The target is the large ribosomal RNA subunit accumulation protein YceD from Piscirickettsiaceae, possibly a single domain of it.

Target sequence: MSKRLPDLIEPSQAARNGQQYRLAIAQSRFPRLMEMLQDDGAREVDVALDFFEEPETGYPAFTLTLKTPLSLQCQRTLEAYDEPVDETYTAVVVNDEAEAKLVPEQYDTWLLEAPKLNPWQMIEDELLLAIPQVPRKPGEPLVWLDGDAAAEAEENPFAALKDLMKKH

Starting nanobody binder, numbered sequentially along the chain: EVQLVESGGGVVQPGGSLRLSCAASGSLYDVLAKAWYRQAPGKQRELVALIRGTGRINSADSVKGRFTISRVNAKDTVYLQMNSLRPEDTALYYCYMLDFVYGALIEYWGQGTLVTVSS

Predicted starting complex, target first:
């Protein structure tokens, strides 16, 4: 088990060695993520990254687990709130479509387009992708707004029935 | 400014194949993801396949083994190879790209290309 996350990992070698990483990494180590956060990024991302040889194909594979709270701005109240990230996935590293077709369906695939994997970019991209498009504090009551009602009326048939406020 | 333009839709028989293409007109900054979504009549839009900028691909269970998403890293393009097509794959297929620009996530959607699978 390693206490440092390298800049690059060769997936085949990591899988053969059964390489494991267990790290708590300050959010501030991720510069693009920091542009989205409402705090100073002092809280940590808990990372578990395990490489192995997939038993049916023999291809390199890894399981990544990410756990962290992200301080985001609620789009309705404009106040900071914590968006929890708790993601786990397993991917099999493949070089092309033919290899991808051999991968058991329970796995994602990772298309290897460079000789080595960049775990820093991988983690940051997953964190950015976990951010909801419209961040909203869970359980927050909905407040009727004129703009929201118009948009809902076009996409939601029940919104049109709610709009008794048509004006001349 | 950026527009996504899909092509490659059409009418095919069950068991047939199609390849969808999508290109961005304009400049993207830091594309985190490219994807294909579809919407069948009377249904909600659903993810078909997504490829992350780092290379991780996930696909809907209903298309795994049949559809393959791909891209060209030097270009703002994404493809969907659709094999072993079934009538339930009939839908309007939308290209999607997620761009990271100065602390903002910007979604781009295409207008859609129709795929019809019928005898």
């Amino acid at each position: 088990m390693s206490k440092r996350l390298p800049d690059l990992i060769e997936p085949s070698q990591a899988a053969r060695n059964g390489q494991q990483y267990r790290l708590a990494i300050a959010q501030s180590r991720f510069p693009r993520l920091m542009e989205m956060l409402q705090d100073d990024g002092a809280r940590e991302v808990d990372v578990a990254l395990d490489f192995f040889e997939e038993p049916e194909t023999g291809y390199p594979a890894f399981t990544l687990t990410l756990k962290t709270p992200l301080s985001l701005q609620c789009q309705r109240t404009l106040e900071a709130y914590d968006e929890p990230v708790d993601e786990t996935y397993t991917a099999v590293v493949v070089n092309d479509e033919a290899e991808a077709k051999l991968v058991p369906e329970q796995y994602d695939t990772w298309l290897l387009e460079a000789p080595k994997l960049n775990p820093w970019q991988m983690i940051e991209d997953e964190l950015l992708l976990a951010i909801p498009q419209v961040p909203r504090k869970p359980g927050e009551p909905l407040v009727w707004l004129d703009g929201d009602a118009a948009a809902e009326a076009e996409e939601n048939p029940f919104a049109a029935l709610k709009d008794l406020m048509k004006k001349h | 400014e950026v527009q996504l333009v899909e092509s490659g839709g059409g009418v095919v028989q069950p068991g047939g194949s199609l390849r969808l293409s999508c290109a961005a007109s304009g400049s993207l900054y830091d594309v985190l993801a490219k994807a294909w979504y579809r919407q069948a009549p009377g249904k909600q839009r659903e993810l078909v396949a997504l490829i992350r900028g780092t290379g991780r691909i996930n696909s809907a269970d209903s298309v795994k083994g049949r559809f393959t998403i791909s891209r060209v890293n030097a270009k703002d393009t994404v493809y969907l190879q659709m094999n072993s097509l079934r009538p339930e794959d009939t839908a309007l297929y939308y290209c999607y790209m997620l761009d990271f620009v100065y602390g903002a996530l910007i979604e781009y959607w295409g207008q859609g290309t129709l795929v019809t699978v019928s005898s």

All structures and outcomes here are computed predictions, untested by experiment.

What would you expect from changing the binder's Leu32 to Phe? Expect much weaker predicted binding. This CDR1 leucine rests on the target's helical Leu128 and Leu129. Phenylalanine keeps both and reaches Asp125, but the binder shifts, suggesting that the ring is too bulky for the site.

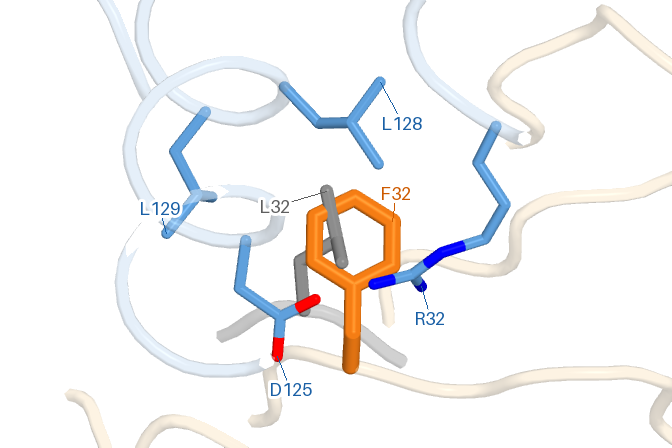
Leu32 to Phe, with the old side chain gray, the new one orange, and target Arg32, Asp125, Leu128 and Leu129 blue. The close-ups each come from a single predicted structure, whose polar contacts are dashed; only those that persist from model to model count as bonds in the text.

Gain, loss or no change from Leu98 to Pro in CDR3? A large predicted loss. Leucine only grazes the target's Leu129 and Gln133, yet with proline the binder moves and its Leu105 leaves target Ile131. Proline's restricted backbone may distort the loop.

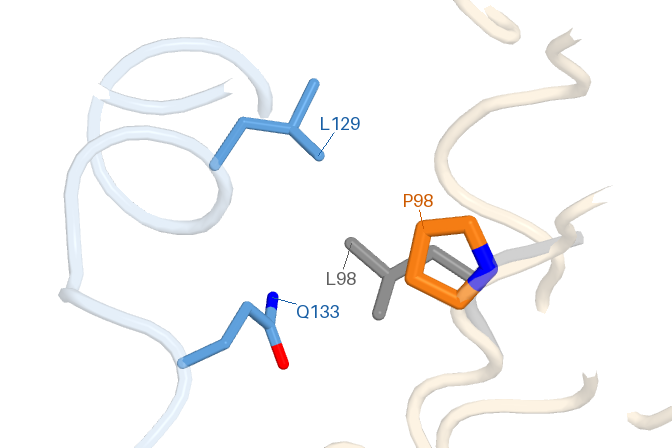
Leu98 to Pro, beside target Leu129 and Gln133.

Is the binder worse after Gly55 to Pro and Arg56 to Ala, both in CDR2? Yes, it is predicted to bind worse. Proline keeps the backbone hydrogen bond to target Leu111, but alanine gives up arginine's salt bridges to Asp108 and Glu126 and its hydrogen bond to Tyr89, and the pose shifts. Losing that polar network is a plausible cause, though the edits are not tested separately.

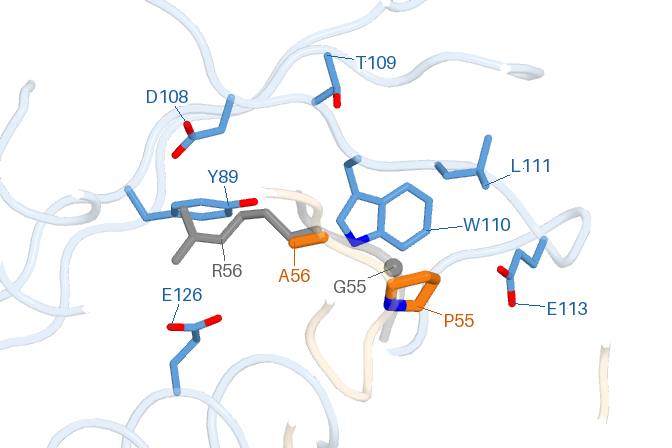
Gly55 to Pro and Arg56 to Ala, near target Tyr89, Asp108, Trp110, Leu111 and Glu126.

What should happen with Gly53 to Tyr in CDR2 and Phe100 to Leu in CDR3? Expect far weaker binding, with no reliable pose predicted. Glycine sits close to target Asp125, perhaps leaving no room for a ring, while phenylalanine covers the target's Arg32, Glu35, Met36 and Leu128. Either edit could be responsible.

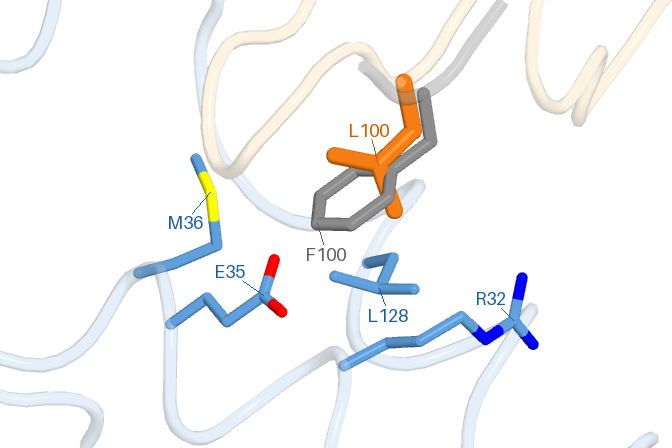
Phe100 to Leu, with target Arg32, Glu35, Met36 and Leu128.

Does Gly103 to Ala in CDR3 bring a gain, a loss or no change? Essentially no predicted change. The backbone hydrogen bond to target Glu35 survives, and the added methyl group touches that residue to no evident benefit. The starting design remains the best so far.

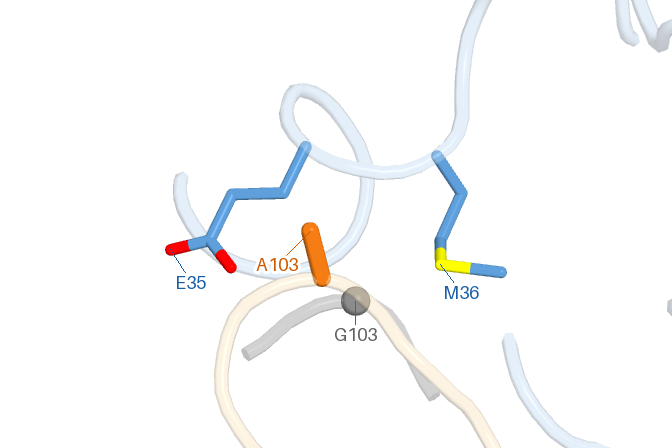
Gly103 to Ala, beside target Glu35 and Met36.

Is the binder worse after Ala104 to Tyr, next door? No, it is predicted to bind about the same. Alanine just brushes target Met36 and tyrosine finds no lasting partner, so this position seems to contribute little. The edit is not kept.

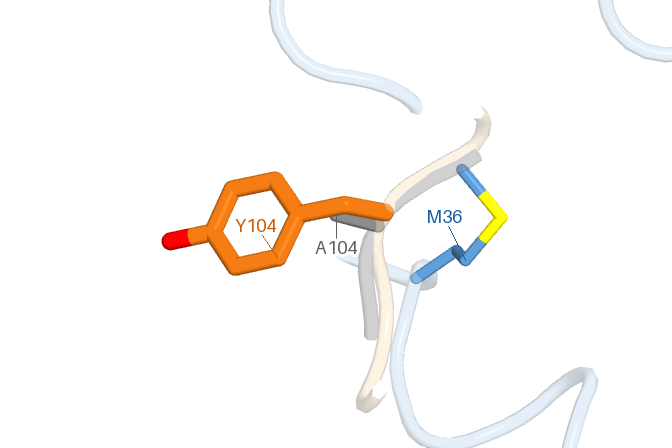
Ala104 to Tyr, near target Met36.

What would you expect from Asp30 to Thr in CDR1 with Phe100 to Met? Expect much weaker modelled binding. Threonine cannot make aspartate's salt bridge to target Arg32, and methionine loses phenylalanine's contact with Glu35. Both edits thin the contacts on one target helix, which may outweigh new packing around the target's Pro157, Phe158 and Leu161.

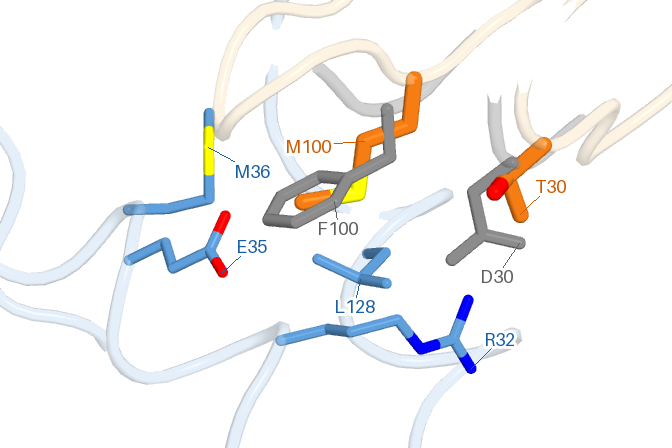
Asp30 to Thr and Phe100 to Met, with target Arg32, Glu35, Met36 and Leu128.

Gain, loss or no change from Asp30 to Gln with Leu32 to Trp? A large predicted loss, with no dependable pose. The variant removes the charge that pairs with target Arg32 and puts a bulky ring where leucine meets Leu128 and Leu129. Either could disrupt CDR1's fit.

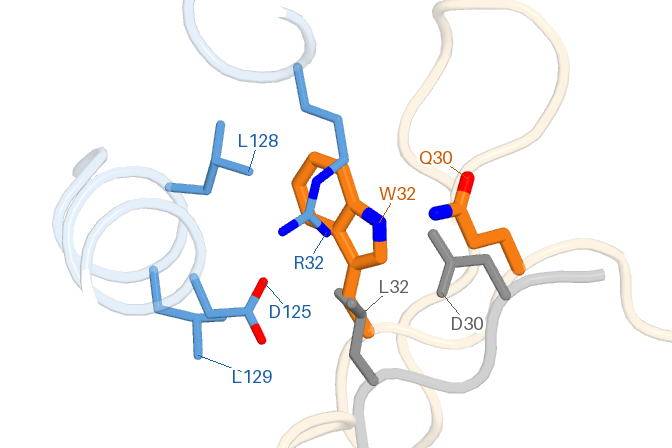
Asp30 to Gln and Leu32 to Trp, near target Arg32, Asp125, Leu128 and Leu129.

Is the binder worse after Ile57 to Ala in CDR2? No, it is predicted to bind better, and this becomes the best design so far. Both residues hydrogen-bond to the target's strand residue Thr109, backbone to backbone. The smaller side chain may let the binder settle differently: its Ile51 now meets target Leu111 and its Arg19 forms a salt bridge with Glu97, although its Lys64 loses a hydrogen bond to Glu105.

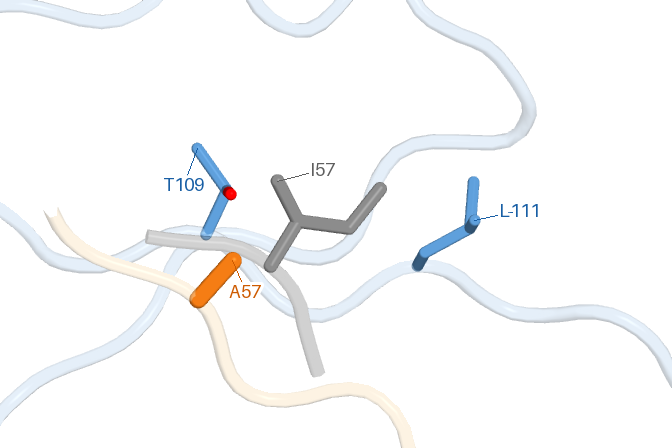
Ile57 to Ala, beside target Thr109 and Leu111.

What would Leu32 to Trp do alone on this new background? Expect far weaker binding, again with no convincing pose predicted. Tryptophan is enough to do this with Asp30 intact, which supports the idea that space against target Leu128 and Leu129 is limited.

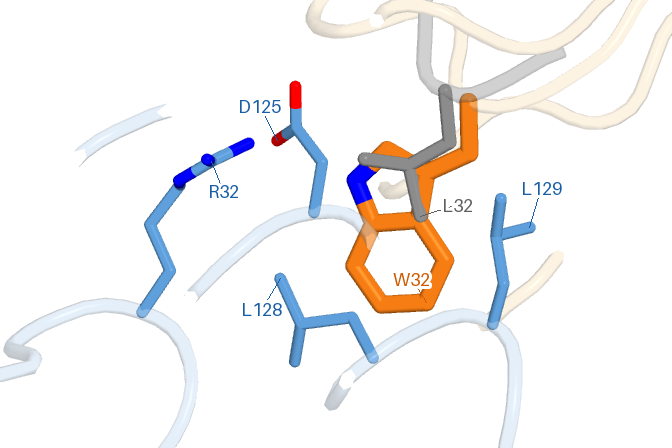
Leu32 to Trp, with target Arg32, Asp125, Leu128 and Leu129.

Gain, loss or no change from Arg52 to Met in CDR2? A predicted gain, and the edit is carried forward. Arginine forms a salt bridge with target Glu126 and lies against Leu129 and Met165. Methionine gives up the bridge and packs against Asp125 and Leu129, while the binder's Leu32 also reaches Asp125. An uncharged, flexible chain may suit this partly hydrophobic surface better.

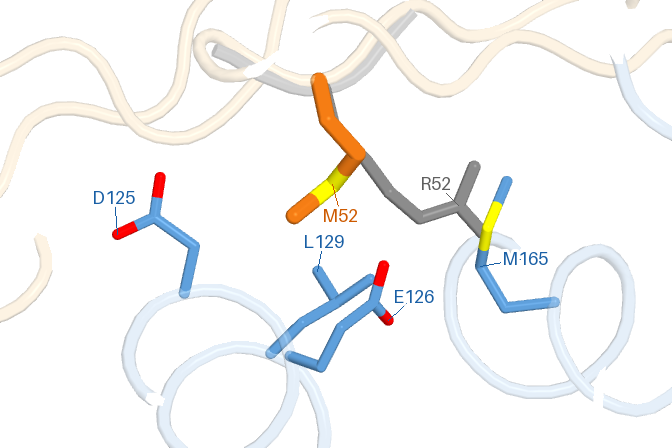
Arg52 to Met, among target Asp125, Glu126, Leu129 and Met165.

Is the binder worse after Leu32 to Met together with Ser59 to Val in CDR2? Yes, its predicted binding is much worse. Methionine keeps the target's Asp125 and Leu128 but loses Leu129, while position 59 only skims Leu164 either way. A preference for leucine's compact, branched shape would fit every edit at 32, though valine may share the blame.

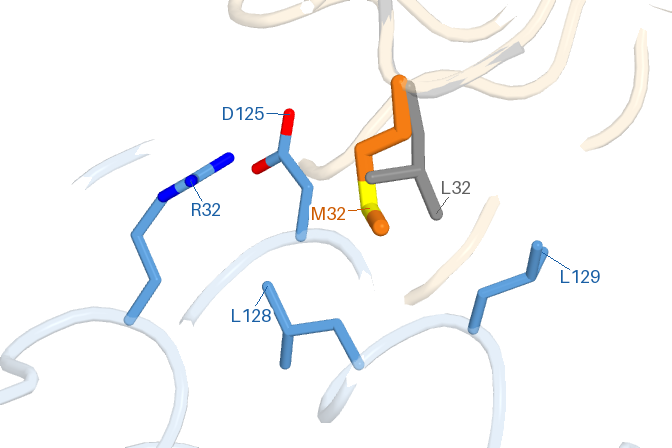
Leu32 to Met, with target Arg32, Asp125, Leu128 and Leu129.

What would you expect from Leu50 to Ile in CDR2 with Glu107 to Leu in CDR3? Expect stronger predicted binding, so both edits join the best design so far. Position 50 moves from the target's Leu161 and Met165 to Pro157 and Phe158, which the binder's Leu47 and Met52, respectively, now also reach. Position 107 leaves Pro157 and only brushes Gln133. Better hydrophobic packing may explain the gain, but neither edit can be credited alone.

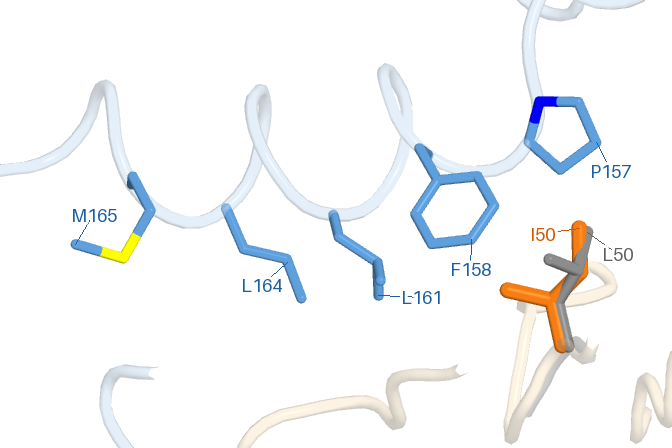
Leu50 to Ile, near target Pro157, Phe158, Leu161 and Met165.

Gain, loss or no change from Ser59 to Gly with Tyr96 to Lys, at the base of CDR3? A predicted loss. Neither position makes much contact before or after, but the binder's Leu47 and Ile50 both lose target Pro157. The edits may loosen that hydrophobic patch indirectly.

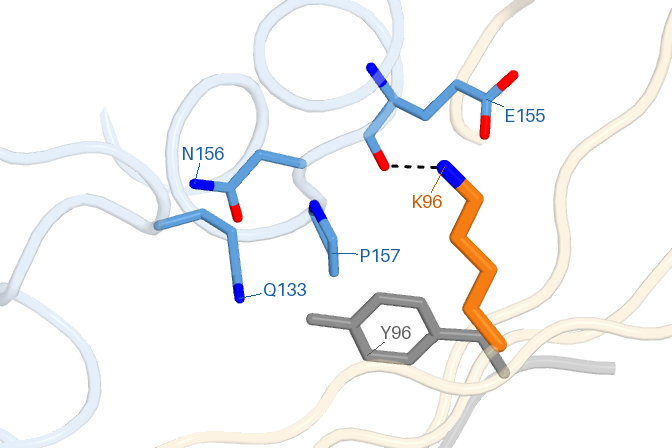
Tyr96 to Lys, near target Gln133, Glu155, Asn156 and Pro157.

Is the binder worse after Gly55 to Trp? Yes, it is predicted to bind far worse. Tryptophan leans on target Glu113, but the backbone hydrogen bond to Leu111 disappears. The binder shifts, and its Met52 leaves Asp125 and Glu126. A large side chain seems incompatible with this close approach to the target's strand.

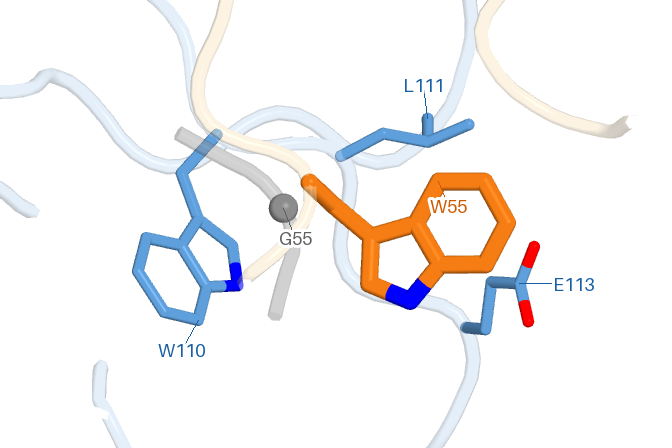
Gly55 to Trp, beside target Trp110, Leu111 and Glu113.

What should follow from Thr54 to Val in CDR2? Expect much weaker predicted binding. Valine still packs against the target's Trp110 and Gln121, but the backbone hydrogen bond to Trp110 and the contact with Asp125 vanish, and the shifted binder loses packing on Pro157. Since the side chains are similar in shape, threonine's hydroxyl probably helps hold the loop in place.

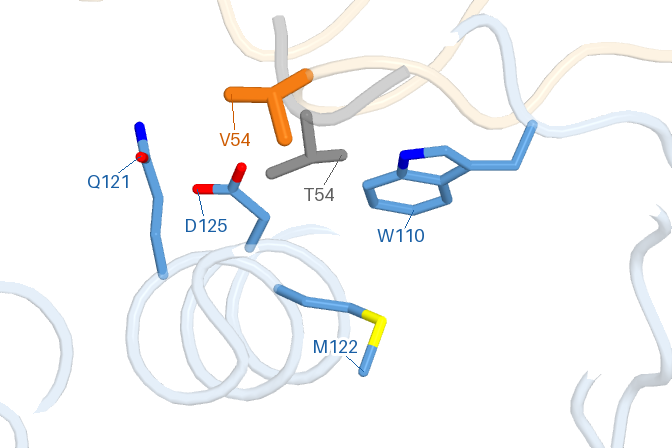
Thr54 to Val, with target Trp110, Gln121, Met122 and Asp125.

The best design overall carries Leu50 to Ile, Arg52 to Met, Ile57 to Ala and Glu107 to Leu. It is predicted to bind far better than the starting design, with a confidently modelled interface.

Final sequence: EVQLVESGGGVVQPGGSLRLSCAASGSLYDVLAKAWYRQAPGKQRELVAIIMGTGRANSADSVKGRFTISRVNAKDTVYLQMNSLRPEDTALYYCYMLDFVYGALILYWGQGTLVTVSS

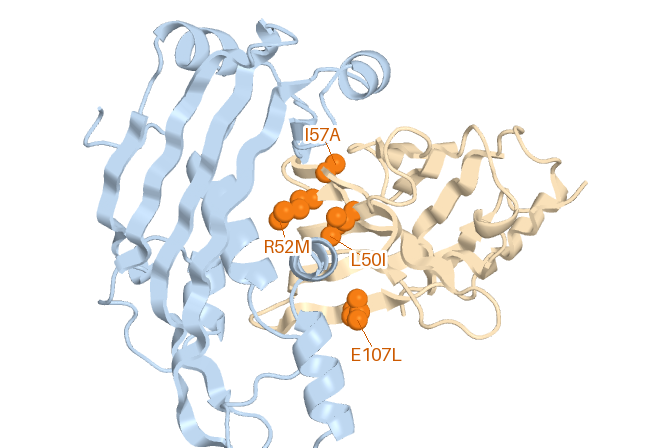
The whole final complex, with the target pale blue, the binder pale orange and the changed side chains as orange spheres.

The predictions favor a binder whose CDR2 lies closely along the target's strand from Thr109 to Leu111, with threonine at 54, glycine at 55 and a small alanine at 57 making hydrogen bonds through the backbone. Beside them, the binder's Arg56 pairs with target Asp108 and Glu126. Hydrophobic side chains appear to suit the neighboring helices: methionine at 52 against target Leu129 and Phe158, leucine at 32 against Leu128, and Leu47 with Ile50 around Pro157, the isoleucine tested only alongside Leu107.

The predictions also favor keeping the binder's Asp30 opposite target Arg32 and its Phe100 over Met36 and Leu128, although these, like Arg56, are changed only in pairs. The edits to avoid are aromatic rings at 32, bulk at 55, loss of the hydroxyl at 54 and proline at 98, while the larger side chains tried at 103 and 104 offer no predicted benefit.